# A nanobody against a cyclin-like domain-containing protein

The target was a eukaryotic cyclin-like domain-containing protein.

Target sequence: MQKESRTVTLQNGKRRIQQLASQMNLNQHCVDTAFNFFKMAVSKQMTRGRKHTHVIAACLYLTCRAEKTPHMLLDFSDVLQVNVYTLGRTYLHLAKELCINLPDVGQ

Starting nanobody, numbered sequentially along the chain: QVQLQESGGGTVQPGGSLKLSCSAAPETNFRVTAMGWFRQAPGQEREFVAGITWRSGKIYYADSVKGRFTISRDNAMNAVYLQMNSVKAEDTAVYYCAALAIIRRGDYPYDSFYWGQGTQVTVSS

Computed backbone of the complex, before any changes:
């Protein structure tokens, strides 16, 4: 099998969430919340066929929406130098899946 | 509320051209930051076609349309245009305008994606 183990995927994801959050001046609470979203995304196999960078950014952006910070999707697109439309599609898919499974998220 | 109005769809022969237009109706307390186009053929997921950002003017194309389609914008009108040249049968789809906009609701600004109703493009002889 050529795929990363779940443990390695989660370890790399946490590291990358911390790095991106630092660039965006987000606190540790936002990091922890986004990592919880990332763990759920991995368990739902949402990282299959997608760049993990996009899933990580979507998790942090979802956290920003939940915590009512002023961070916008285009800000993440600019920092990561990724297509904002691809990022938005990933976010909408994530929000849909997590709203089904998590009360009060996506309000 | 951000409302998007698409126009320009129709039937076109292979190798022909069409121009799609989309505008965001003006509303209080919103600012468009990006607009673009997605399309959906029967039995398929909605796919990205082209997009442009408002501030920097950065342009994105799906590989399947590069060199054939051109996106442009009119910031003053909150409008985006898709010039479709050298169209092929596989371009047949409903084309949806999409906009990213910053909306103020109460005390908190946030952004969201908004979708138009779609306009049909049919490529047939």
């Amino acid at each position: 099998m050529q795929k990363e183990s779940r443990t390695v995927t989660l370890q790399n994801g946490k590291r990358r969430i911390q790095q991106l959050a630092s660039q965006m001046n987000l606190n540790q609470h936002c990091v922890d919340t986004a990592f919880n979203f990332f763990k759920m995304a991995v368990s739902k196999q949402m990282t299959r066929g997608r760049k993990h960078t996009h899933v990580i950014a979507a998790c942090l952006y979802l956290t920003c929406r939940a915590e009512k910070t002023p961070h916008m999707l285009l800000d993440f697109s600019d920092v990561l130098q990724v297509n904002v439309y691809t990022l938005g599609r990933t976010y909408l898919h994530l929000a849909k899946e997590l709203c089904i499974n998590l009360p009060d998220v996506g309000q | 509320q951000v409302q998007l109005q698409e126009s320009g769809g129709g039937t076109v022969q292979p190798g022909g051209s069409l121009k799609l237009s989309c505008s965001a109706a003006p509303e209080t307390n919103f600012r468009v930051t990006a607009m673009g186009w997605f399309r959906q053929a029967p039995g398929q997921e909605r796919e990205f076609v082209a997009g442009i950002t408002w501030r920097s003017g950065k342009i994105y194309y799906a590989d399947s349309v590069k060199g054939r389609f051109t996106i442009s914008r009119d910031n003053a009108m909150n409008a985006v245009y898709l010039q479709m040249n050298s169209v092929k049968a596989e371009d047949t789809a409903v084309y949806y305008c999409a906009a990213l906009a910053i909306i103020r609701r109460g005390d908190y600004p946030y952004d969201s994606f908004y979708w138009g109703q779609g306009t049909q493009v049919t490529v047939s002889s």

Every structure here was modelled, and every binding outcome is a prediction, not a measurement.

## CDR3 and the helix bearing target L73 and L74

The bottom line on L100->K was poorer predicted binding than the parent, meaning the best design so far. Binder L100 had rested against target L74, whereas the mutant could not be placed reliably. A charged lysine was probably a poor partner for that hydrocarbon surface.

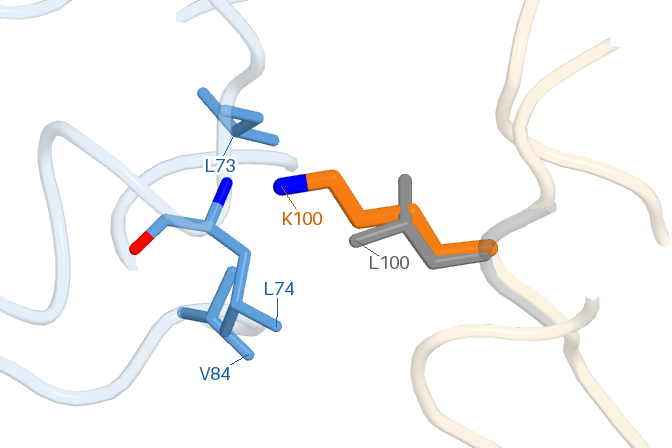
L100->K laid onto the parent's pose near target L73, L74 and V84, with the old side chain gray, the new one orange and target residues blue. In every panel, a dashed line is a polar contact in that particular model; the text goes by what most predictions agree on, which may be fewer bonds.

D111->G seemed to hurt binding in the model. The binder's aspartate had hydrogen-bonded to target Y61 and the backbone of L73, packed against Y61, M72 and L73, and made main-chain bonds to Y61 and R65. With glycine the pose became uncertain, plausibly because the anchoring side chain was gone and the loop was more flexible.

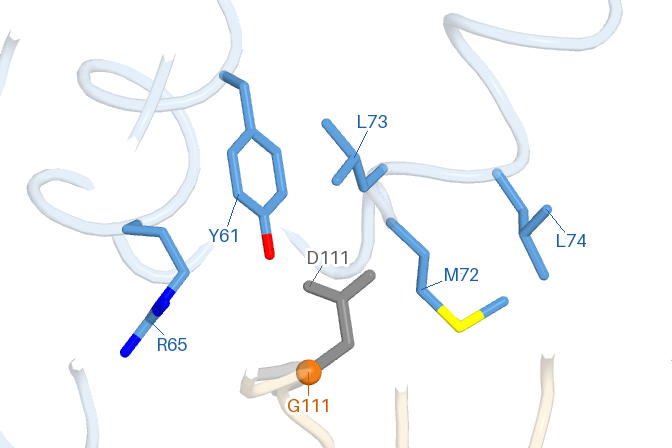
D111->G beside target Y61, R65, M72, L73 and L74.

## The hydrophobic patch around target G88

For F113->N, predicted affinity was lower than the parent's. Binder F113 had lain against target L73, Y85, G88 and L92, where the glycine leaves room on the helix for a ring. The mutant had no dependable pose, and a small polar amide would be expected to cover this patch badly.

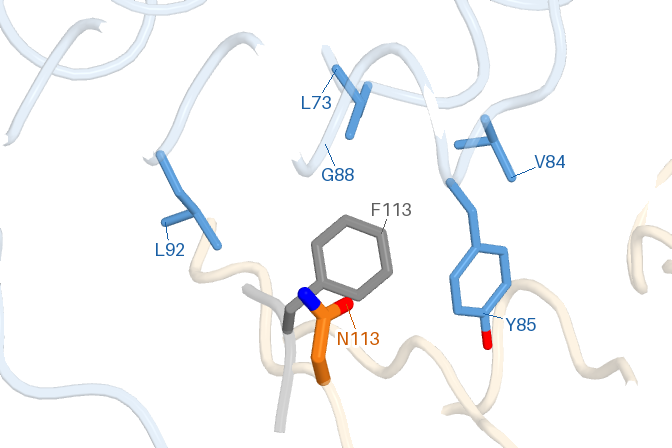
F113->N among target L73, V84, Y85, G88 and L92.

The double mutant G51->W and F113->L was predicted to perform worse than the parent, and its placement was uncertain. Binder G51, in CDR2, had only grazed target Y85. Tryptophan may have crowded that spot, or leucine may have underfilled the patch at G88, but the two effects could not be separated.

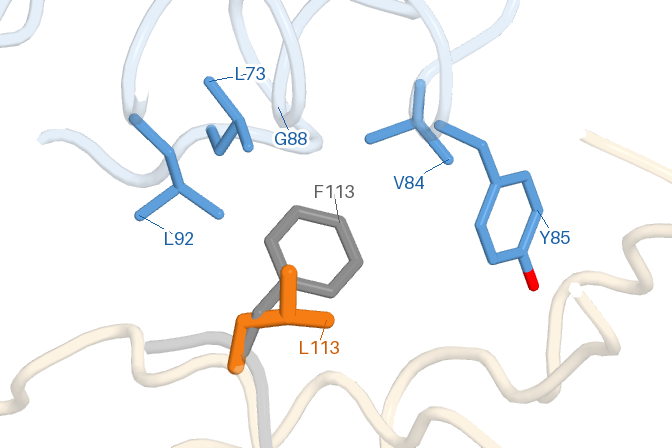
F113->L laid onto the parent's pose near target L73, V84, Y85, G88 and L92.

## Target R65 and the neighbouring surfaces

S112->E rendered the binder more potent in the prediction, and this mutant became the parent. The serine in CDR3 had made no lasting contact, while the longer, negatively charged glutamate formed a salt bridge with target R65. That pairing apparently outweighed the loss of packing between binder A34 and target Y85.

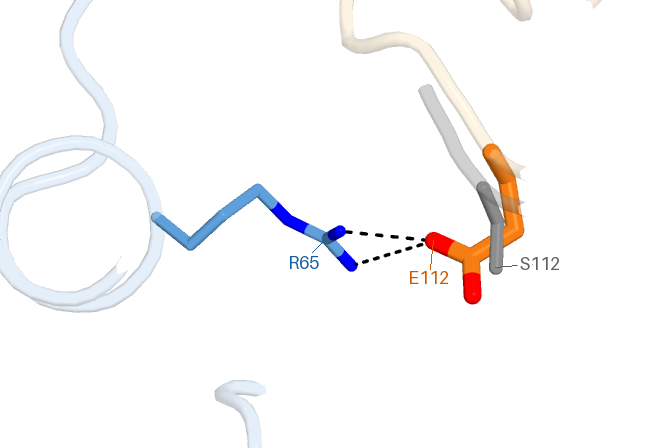
S112->E next to target R65.

Y110->T and F113->V were evaluated together, and the computed call was strongly unfavorable. Binder Y110 had leaned on target R65, and F113 on L73, Y85 and G88. Both rings gave way to short, branched side chains, and no convincing pose remained. Lost packing was the likely cause, though neither swap could be singled out.

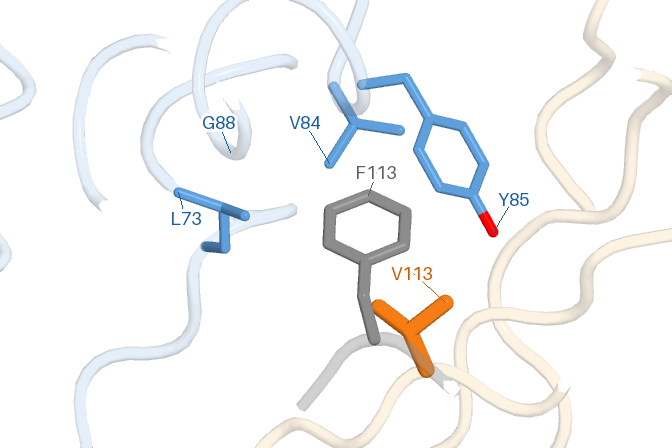
F113->V facing target L73, V84, Y85 and G88.

The upshot of Y60->G with R105->G was much poorer predicted binding. Binder Y60, in CDR2, had packed against target N83, while R105, in CDR3, had merely brushed target Q107. The model could not settle on a complex. Losing the tyrosine's contact was a plausible reason, but the new glycine in CDR3 could also have loosened that loop.

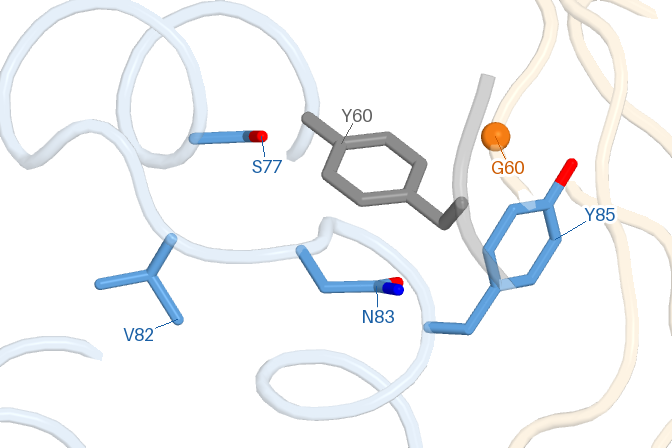
Y60->G near target S77, V82, N83 and Y85.

D111->E appeared to hurt predicted binding badly. In this parent the aspartate had hydrogen-bonded to target Y61 and to the backbone of L73 and L74. Glutamate kept the charge but added a methylene, and the pose was no longer trustworthy. Taken with the glycine result, this suggested that the site needed a carboxylate at just the reach of aspartate.

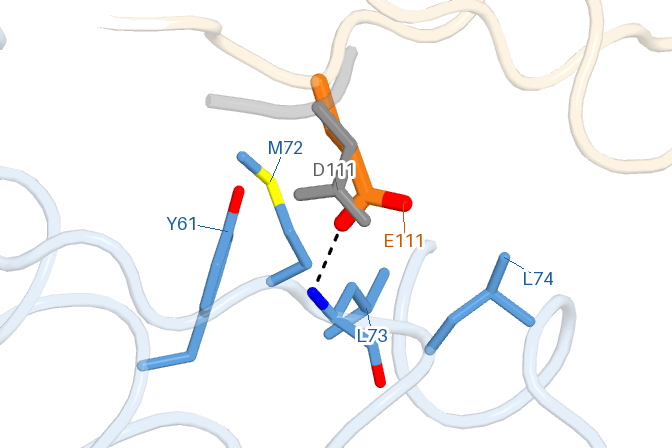
D111->E beside target Y61, M72, L73 and L74.

With Y110->D, expected affinity was far below the parent's, and the binder found no clear placement. An acid might have seemed a natural partner for target R65, but the tyrosine had been packing against that arginine. Aspartate probably could not replace the broad face of the ring.

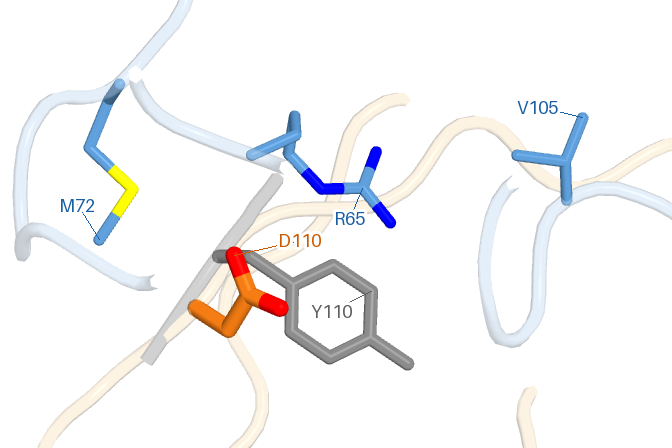
Y110->D near target R65, M72 and V105.

## CDR3 between the target's helices and loops

The F113->W form outperformed the parent in the model and took its place. Tryptophan kept the phenylalanine's contacts with target L73, Y85 and G88 and also reached V84 and L92. Elsewhere, binder Y60 gained packing against target Y85, while binder F48 lost its contact with N83. The larger ring seemed to fill the patch more completely, consistent with the poorer showing of the mutants carrying smaller residues there.

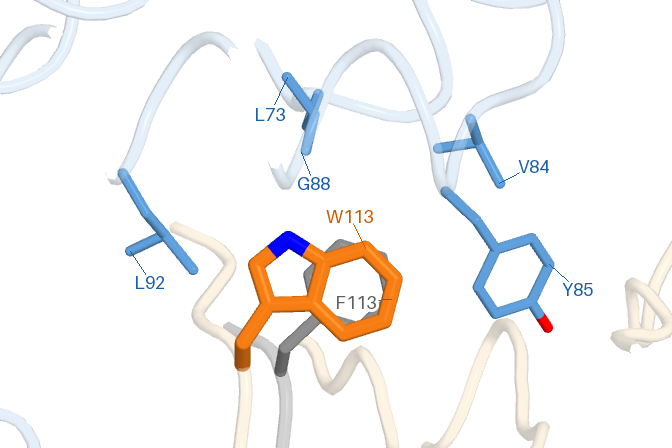
F113->W among target L73, V84, Y85, G88 and L92.

Together, Y108->E and E112->Y left the binder far less potent in the prediction, with no well-defined pose. Binder Y108 had packed against target K68, and E112 had paired with R65 and touched V105. Any attraction between the new glutamate and K68 apparently fell short of replacing the ring and the salt bridge, although the cost of each swap remained unknown.

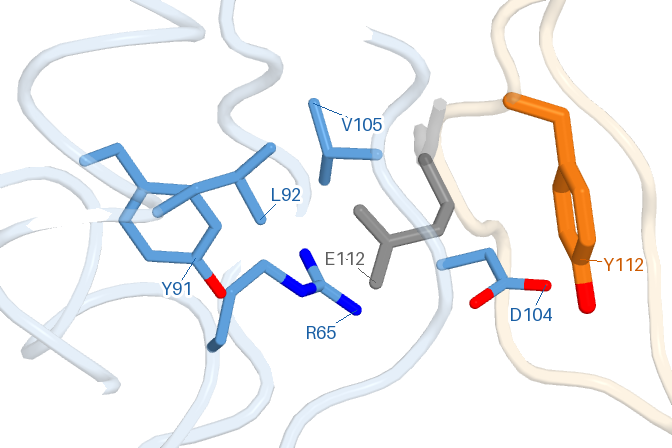
E112->Y near target R65, Y91, L92, D104 and V105.

For P109->I the computed verdict was strongly favorable, making it the new parent. Proline had touched P70 and M72 in a target loop, and isoleucine retained only M72. The gains lay nearby: binder Y108 now hydrogen-bonded to both the side chain and backbone of target R65, and binder E112 packed against target Y91. Removing proline's backbone constraint may have let CDR3 settle better while keeping a hydrophobic partner for the methionine.

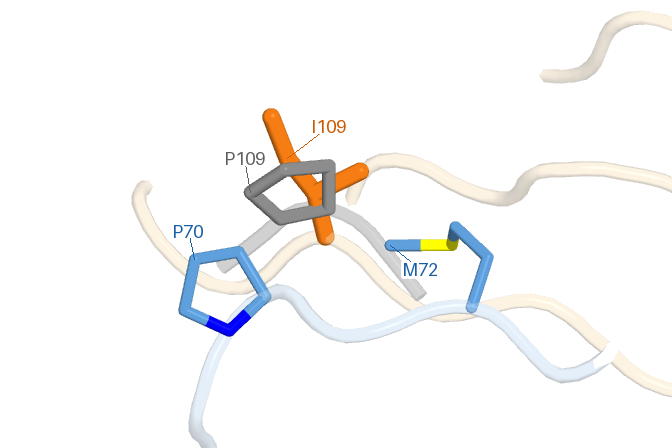
P109->I beside target P70 and M72.

## CDR1, CDR2 and the CDR3 aromatics

The bottom line on R55->G was essentially unchanged predicted binding, so the parent was kept. Neither the arginine nor the glycine at this CDR2 position made a persistent contact with the target, which probably explained the indifference.

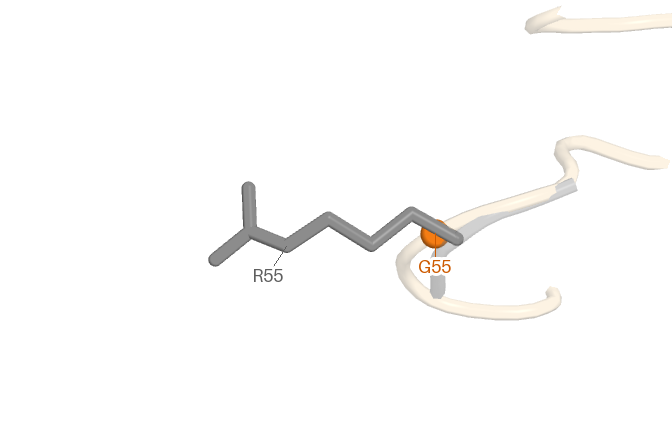
R55->G, with no target residue close enough to be drawn.

Y110->R looked detrimental to modelled binding. By now the tyrosine packed against target R65, P103 and D104 and hydrogen-bonded to D104. Arginine kept only the packing against R65 and brought like charges close together. Binder Y108 also lost its hydrogen bonds to R65, and D111 its packing against target L73. Repulsion may have contributed, but since aspartate had also fared poorly, the missing aromatic ring was the likelier common cause.

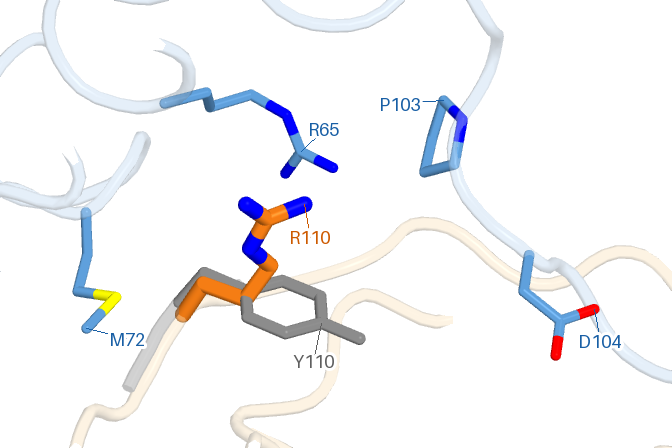
Y110->R near target R65, M72, P103 and D104.

With F30->Y and R55->G combined, predicted affinity was higher, and both swaps passed into the new parent. Neither binder position, in CDR1 and CDR2 respectively, held a steady target contact before or after, but binder K58 gained a hydrogen bond to target Q81. Since R55->G alone had been neutral on the same parent, the benefit presumably came from F30->Y or from the pairing. The contacts did not show how.

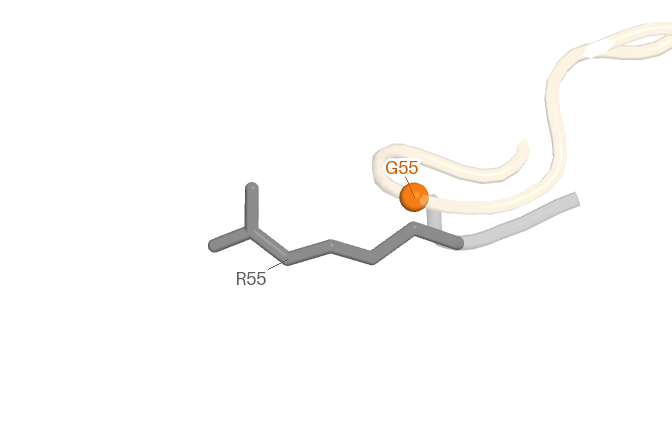
R55->G in the double mutant, with no target residue near enough to be drawn.

The W113->L form was predicted to perform far worse than the parent. Tryptophan had spanned target L73, V84, Y85, G88, Y91 and L92, whereas leucine reached only G88 and L92. Binder E112 also lost its hydrogen bond to target Y91 and its packing against Y91 and D104. New contacts from binder A34, F38 and F48, to target Y85, R89 and N83 respectively, did not compensate. Hydrophobicity alone seemed insufficient without the breadth of a ring.

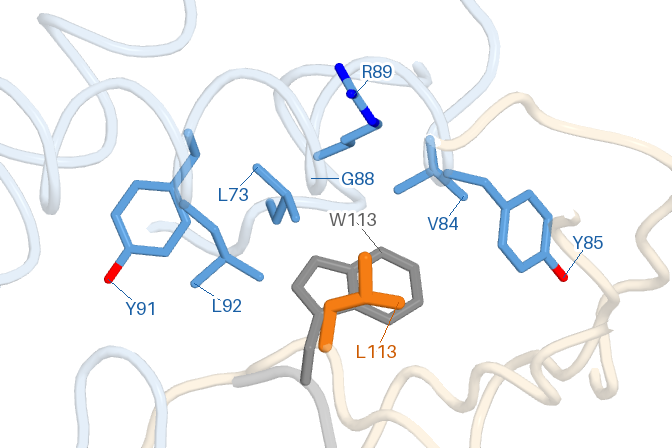
W113->L among target L73, V84, Y85, G88, R89, Y91 and L92.

## The whole interface

The best design carried F30->Y, R55->G, P109->I, S112->E and F113->W. It was predicted to bind far better than the starting nanobody, with a confidently modelled interface.

Final sequence: QVQLQESGGGTVQPGGSLKLSCSAAPETNYRVTAMGWFRQAPGQEREFVAGITWGSGKIYYADSVKGRFTISRDNAMNAVYLQMNSVKAEDTAVYYCAALAIIRRGDYIYDEWYWGQGTQVTVSS

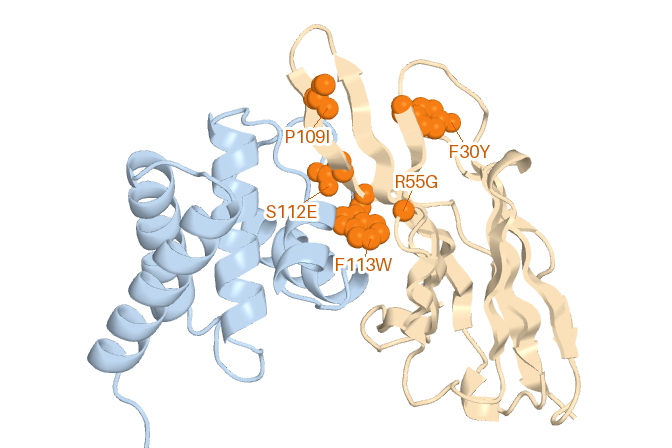
The final complex, with the target pale blue, the binder pale orange and the side chains that differ from the start shown as orange spheres.

The predictions favored an interface carried mainly by binder positions 108 to 113 of CDR3. Position 113 did best with a large aromatic, tryptophan, over the hydrophobic patch around target G88. Position 112 favored glutamate, pairing with target R65 and hydrogen-bonding to Y91, and position 111 needed the short aspartate to engage target Y61 and the L73 backbone. Tyrosine suited position 110, against target R65, P103 and D104, and isoleucine was preferred to proline at 109, against target M72.

Binder Y108, by target R65 and K68, and Y60, by target N83 and Y85, looked worth keeping, though each was changed only in a double mutant. Binder F38 and F48 and the backbones of M35 and I52 also held target Y85, but went untested. The predictions argued against smaller or polar residues at binder position 113, shortening or lengthening D111, either charge in place of Y110, and lysine in place of L100.